# Reading the interface between a minibinder and an MPN domain protein

The starting design is a 69-residue minibinder with three helices, set against a mostly helical surface of an MPN domain-containing protein from Pseudomonadota.

Target sequence: MSLVVDDSCVESLPAIASQHNDWIIQRAIALLEQRIFKAGPFLTQPQAVKDYLRLKLVAEPNEVFAIVFMNSQHRVLAYEPMFRGTLDSSAVYPRVVVQRALELNAGAVIFSHQHPSGSTEPSSADRHLTERLRAALSLIDVRVLDHIIVGQGTPFSFAEAGLM

Starting design: GDEARPDAMARRIAANGYTGPLPTISKLRIMLPYYQRELRDRGHRMDEFDRSLHRVYIEVFEQALRARQ

Predicted starting complex, target first:
């Protein structure tokens, strides 16, 4: 919550933050990248990954499906947007995801996307896509740890909701 | 003051892909305690994501102030 003071006399705290919002976000992303890619295993900083995904996805003008690739010790290897546009269960090709997981020598992944509507509720298409990609990745021994949906407020976690 | 090292900071941020306006030291000294106060006073009403994000922003402001000293 911020105090709003018109700019007639003193620049307000919301106005100051608004002027530099893009700077704040980019610096926060850089800091989180240093924590995520250079710190220990994912399990020591799960909130940092959620914060990172929200900041990366909030700036996208269209729906983006992205994957965090991790090694077998759950250290983050890469964040990659895999598809942009209206997401349905066939929008992301399992072959492309499998190929990229193999190229990175990944042992685990986290899926993520945002709903431009602001809703964090998983759709049936979200669930079907998750099941389809999980099945494909299981064939090459890559574990899907979670699917994070970004919208307004707290991101939704499939794992925390018991959907994985 | 605020203009003491603008070209050095701008080059570092541009190397990271950001090209917009930089906050002055004066603005950083306003933003940092604002977010510290929000976390201290209202953190119990925030969910863990909002608390975590406030901590990240506080660290961003602290790093930016240190870099200009």
């Amino acid at each position: 919550m911020s105090l709003v003071v018109d700019d007639s006399c003193v620049e307000s705290l919301p106005a100051i933050a608004s002027q530099h919002n893009d700077w704040i976000i980019q610096r926060a992303i850089a800091l989180l990248e240093q924590r995520i890619f250079k710190a220990g295993p994912f399990l020591t900083q799960p909130q940092a990954v959620k914060d990172y995904l929200r900041l990366k996805l909030v700036a996208e003008p269209n729906e983006v499906f992205a994957i965090v690739f991790m090694n077998s010790q759950h250290r983050v290897l890469a964040y990659e947007p895999m598809f942009r546009g209206t997401l349905d269960s066939s929008a992301v090709y399992p072959r492309v995801v499998v190929q990229r997981a193999l190229e990175l020598n990944a042992g685990a992944v986290i899926f993520s996307h945002q709903h431009p509507s602001g809703s964090t509720e998983p759709s049936s298409a979200d669930r079907h896509l998750t099941e389809r990609l999980r099945a494909a990745l299981s064939l090459i021994d890559v574990r899907v740890l979670d699917h994070i949906i970004v919208g307004q407020g707290t991101p939704f976690s499939f794992a925390e909701a018991g959907l994985m | 003051g605020d203009e003491a090292r603008p070209d050095a900071m701008a080059r570092r941020i541009a190397a990271n892909g950001y090209t917009g306006p930089l906050p002055t030291i004066s603005k950083l000294r306003i933003m940092l305690p604002y977010y510290q106060r929000e976390l201290r006073d209202r953190g119990h009403r925030m969910d863990e994501f909002d608390r975590s994000l406030h901590r990240v922003y506080i660290e961003v402001f602290e790093q930016a102030l240190r870099a200009r000293q």

The binder's third helix supplies much of the interface, laying nonpolar side chains against target Trp23, Ile24, Ala28, Leu32 and Leu55. Its second helix and the preceding loop also reach Trp23, along with nearby His20. All structures and binding outcomes here are computer predictions, not measurements.

Each variant is made from and compared with the baseline, the best design so far, which is initially the starting design.

## 1. Tyr18Phe

Would Tyr18Phe bind less well than the baseline?

Prediction: Yes, far less well.

Binder Tyr18, in a loop, rests against target Asp22, Trp23 and Gln26. Phenylalanine lacks only the hydroxyl, yet the variant has no reliable pose, suggesting that this partly polar site favors that group.

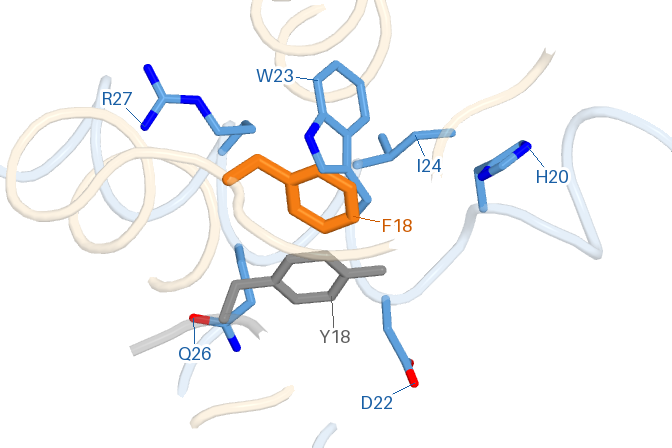
Tyr18Phe near target Asp22, Trp23 and Gln26, with the old side chain gray, the new one orange and target residues blue. The close-ups each come from a single predicted structure, whose polar contacts are dashed; some don't hold up in repeat predictions, and the text doesn't count them.

## 2. Ile13Leu and Arg42Asn

Does Ile13Leu with Arg42Asn retain, exceed or fall short of baseline binding?

Prediction: It falls far short.

In the binder, Ile13 in helix 1 grazes target Trp23, while Arg42 in helix 2 has no lasting target contact. The variant cannot be placed confidently, and these sparse contacts neither explain the loss nor single out a mutation.

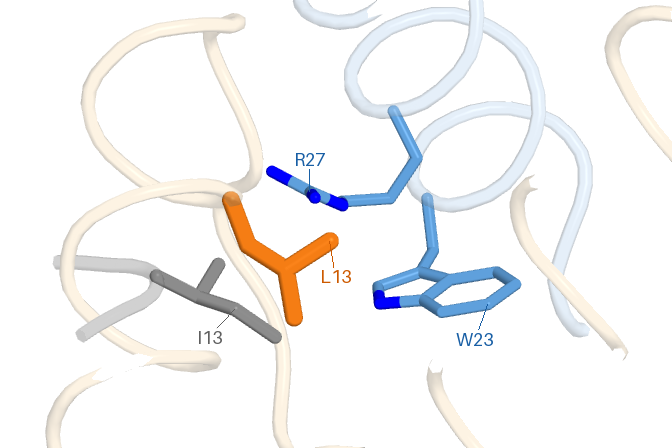
Ile13Leu beside target Trp23 and Arg27.

## 3. Leu28Val

Does Leu28Val enhance binding?

Prediction: No, it greatly reduces binding.

Binder Leu28, in helix 2, leans on target Trp23. Valine is shorter and less suited to helices, and either property could explain why no dependable pose remains.

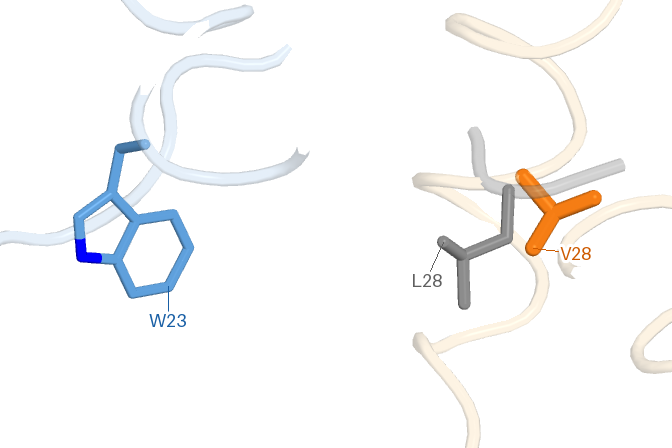
Leu28Val beside target Trp23.

## 4. Leu22Phe and Glu38Asp

Does Leu22Phe with Glu38Asp gain or lose affinity?

Prediction: It loses a great deal.

The binder's loop residue Leu22 only brushes target His20 and Trp23, and its Glu38 in helix 2 has no consistent target partner. The variant's placement is uncertain. Loop crowding or a weakened helix is plausible, but the effects cannot be separated.

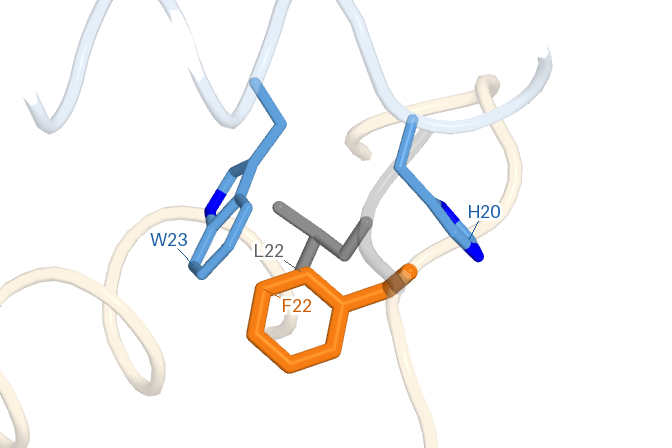
Leu22Phe near target His20 and Trp23.

## 5. Glu48Leu

Is the Glu48Leu version a better binder than the baseline?

Prediction: No, it is a much poorer one.

Binder Glu48, in helix 3, makes marginal contact with target Gln47. Leucine removes a charge and leaves the pose unresolved, but so faint a contact does not explain the loss.

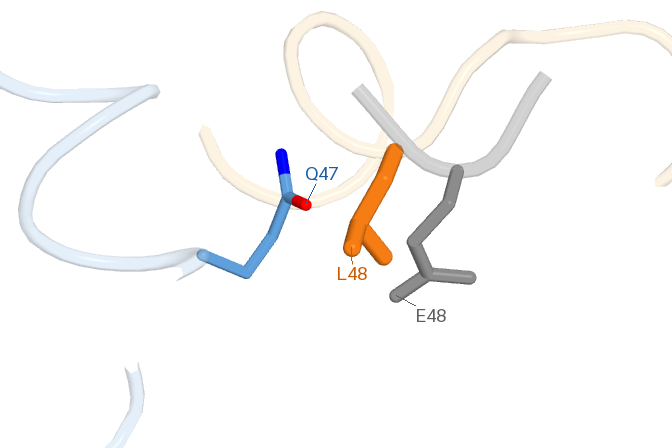
Glu48Leu beside target Gln47.

## 6. Pro23Trp

Would Pro23Trp bind less well than the baseline?

Prediction: Yes, by a wide margin.

Binder Pro23 nestles against target His20 and Trp23, whereas the variant has no trustworthy pose. Proline's compact ring restricts the backbone, so it may both fit this spot and shape its loop.

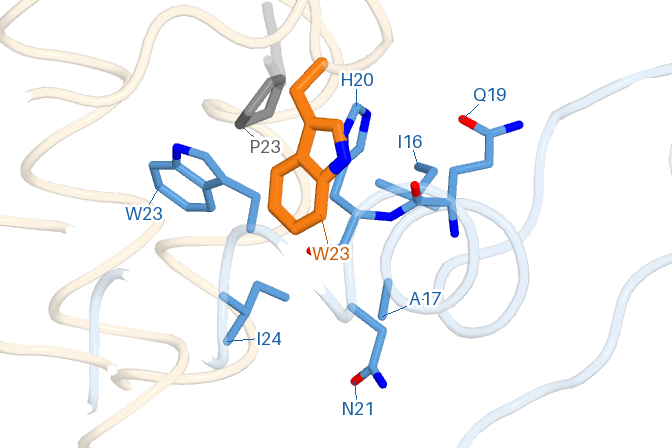
Pro23Trp near target His20 and Trp23.

## 7. Pro21Asn

Does Pro21Asn match, exceed or fall short of baseline binding?

Prediction: It falls far below.

Binder Pro21, in the same loop, lightly touches target Gln19, His20 and Trp23. With asparagine, no convincing arrangement emerges. A small polar side chain may be a poor substitute for nonpolar surface here.

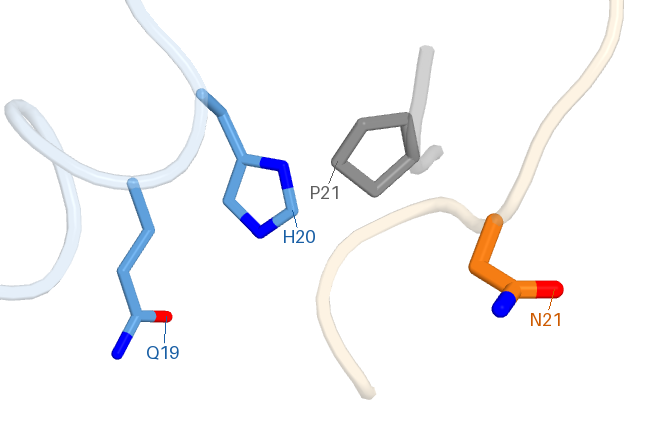
Pro21Asn near target Gln19 and His20.

## 8. Phe49Arg

Does Phe49Arg strengthen binding?

Prediction: No, it weakens binding sharply.

Binder Phe49, in helix 3, lies against target Asp51, Arg54 and Pro155. Arginine removes the aromatic ring and might be repelled by Arg54, although the variant's pose is too uncertain to show this.

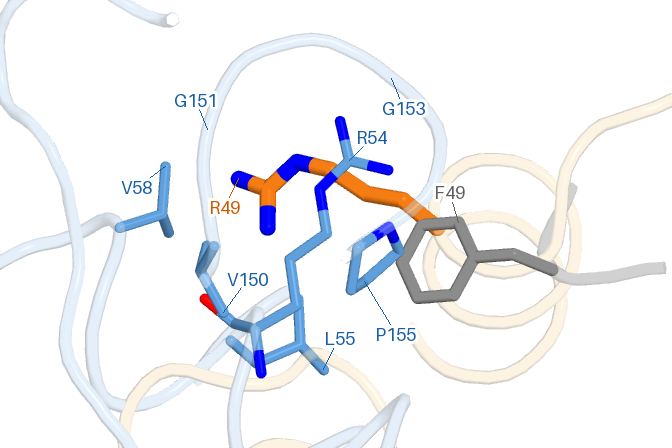
Phe49Arg near target Arg54, Leu55 and Pro155.

## 9. Val56Tyr and Ala64Gln

Does affinity rise or fall with Val56Tyr and Ala64Gln?

Prediction: It falls steeply.

On binder helix 3, Val56 meets target Ala28 and Leu32, while Ala64 meets target Trp23. The variant lacks a reliable fit. Both replacements are larger and may crowd the interface, but neither is tested alone.

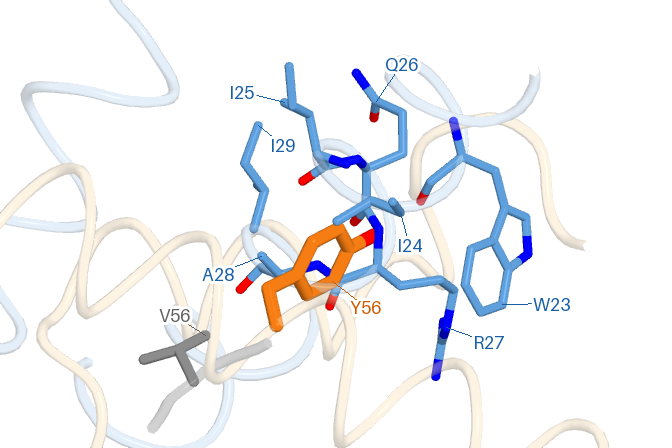
Val56Tyr near target Ile24, Arg27 and Ala28.

## 10. Lys27Arg

Does Lys27Arg make a better binder?

Prediction: No, a far poorer one.

Binder Lys27, in helix 2, contacts target Ile16 and His20 and hydrogen-bonds to Gln19. Arginine keeps the charge but gives no dependable pose, suggesting that side-chain shape matters here.

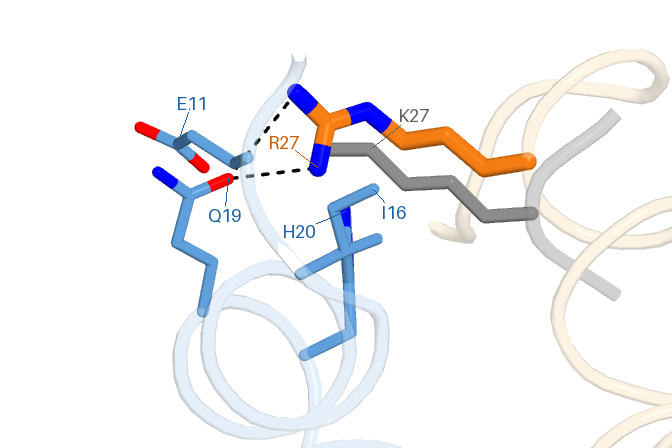
Lys27Arg near target Ile16, Gln19 and His20.

## 11. Pro23Gln

Would Pro23Gln bind more weakly than the baseline?

Prediction: Yes, more weakly.

Glutamine replaces the binder proline that sits against target His20 and Trp23, and the pose becomes uncertain. The loss is milder than with tryptophan, but both results point toward a preference for proline's compact, rigid ring.

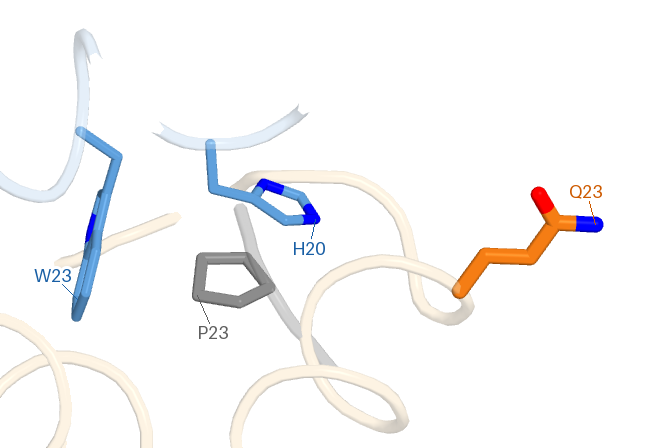
Pro23Gln beside target His20 and Trp23.

## 12. Asn16Ser and Asp47Leu

Does Asn16Ser with Asp47Leu retain, exceed or fall short of baseline binding?

Prediction: It falls far short.

Binder Asn16, in helix 1, has no persistent target contact, while loop residue Asp47 hydrogen-bonds to target Thr154. Leucine's side chain cannot form that bond. This may explain the unresolved pose, though Asn16Ser could contribute.

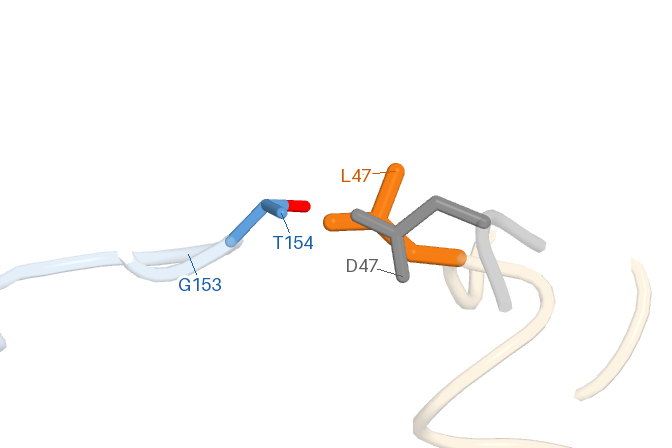
Asp47Leu near target Gly153 and Thr154.

## 13. Ala10Asp

Does Ala10Asp enhance binding?

Prediction: Yes, greatly.

Binder Ala10, in helix 1, has no regular target partner. Aspartate hydrogen-bonds to target Trp23 and forms a salt bridge with Arg27. Binder Asp7 also gains a salt bridge to that arginine, and binder Met9 settles against target Ala30 and Gln34. The new carboxylate probably anchors helix 1. This variant replaces the starting design as the baseline.

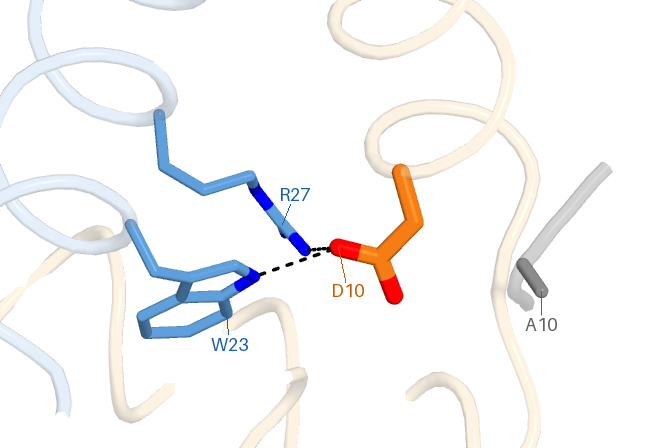
Ala10Asp beside target Trp23 and Arg27.

## 14. Pro33Ala and Asp47Ser

Does Pro33Ala with Asp47Ser gain or lose affinity?

Prediction: It gains affinity.

Binder Ser47 keeps aspartate's hydrogen bond to target Thr154 and adds close contact with it, while binder Leu53 loses contact with target Asp51. Neither residue at binder position 33 engages the target steadily, but removing proline may stabilize helix 2. Either mutation could be responsible, and both join the baseline.

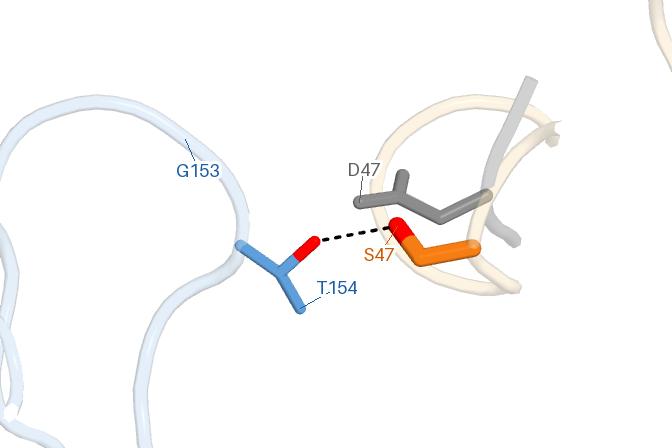
Asp47Ser near target Gly153 and Thr154.

## 15. Glu59Gln

Is the Glu59Gln version a better binder than the baseline?

Prediction: No, they are about on par.

Binder Glu59, in helix 3, forms a salt bridge with target Arg35. Glutamine makes a hydrogen bond instead, which may be an adequate substitute. Binder Arg12 also comes near the like-charged target Lys38. The mutation is not carried forward.

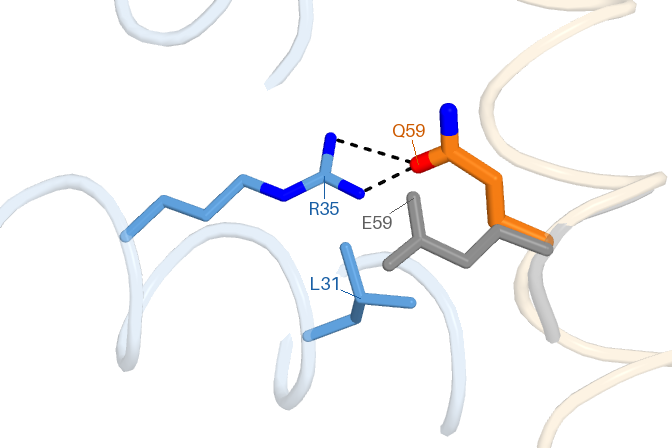
Glu59Gln near target Leu31 and Arg35.

## 16. Pro21Ile

Would Pro21Ile bind less well than the baseline?

Prediction: No, it would bind better.

In this baseline, binder Pro21 rests on target His20. Isoleucine preserves that contact and adds a backbone hydrogen bond to it. Binder Phe49 also gains a backbone hydrogen bond to target Arg54 and contact with Ser157. Asparagine fares poorly here, albeit in the starting design, so nonpolar character may matter beyond simply removing proline. The mutation is kept.

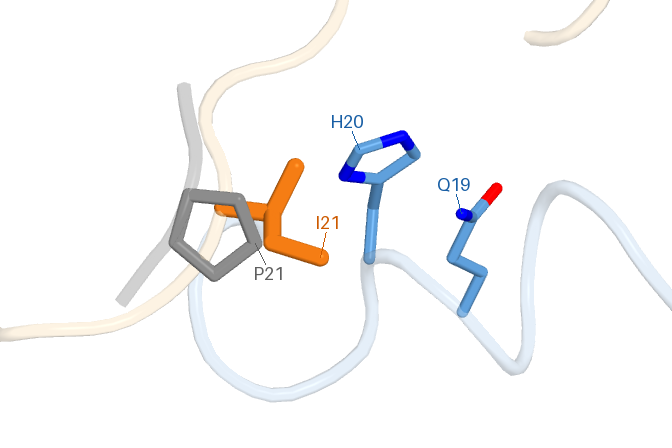
Pro21Ile near target Gln19 and His20.

## The resulting design

The best design overall carries Ala10Asp, Pro21Ile, Pro33Ala and Asp47Ser. Its interface is confidently modelled, and it is predicted to bind far better than the start.

Final design: GDEARPDAMDRRIAANGYTGILPTISKLRIMLAYYQRELRDRGHRMSEFDRSLHRVYIEVFEQALRARQ

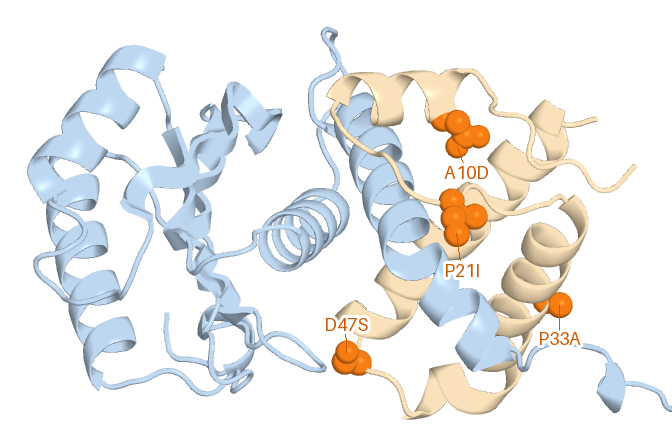
The final complex, with the target pale blue, the binder pale orange and side chains that differ from the start as orange spheres.

## What this target wants from a binder

The predictions favor surrounding target Trp23 with binder Tyr18, Pro23, Leu28, Val60, Phe61 and Ala64. Along helix 3, they favor an aromatic Phe49 and a largely nonpolar face formed by Leu53, Val56 and Tyr57.

Around this core, they favor aspartate at binder position 10 to engage target Trp23 and Arg27, isoleucine at 21 against target His20, and lysine at 27 toward target Gln19. A small hydrogen-bonding serine at binder position 47 is favored together with alanine at 33. Position 59 accepts glutamate or glutamine opposite target Arg35.

In the binder, the predictions disfavor removing the Tyr18 hydroxyl, shortening Leu28, replacing Pro23, or introducing asparagine at 21, leucine at 48, or arginine at 27 or 49. Leucine at 47 and extra bulk at 56 and 64 are also suspect, although that evidence comes only from paired mutations.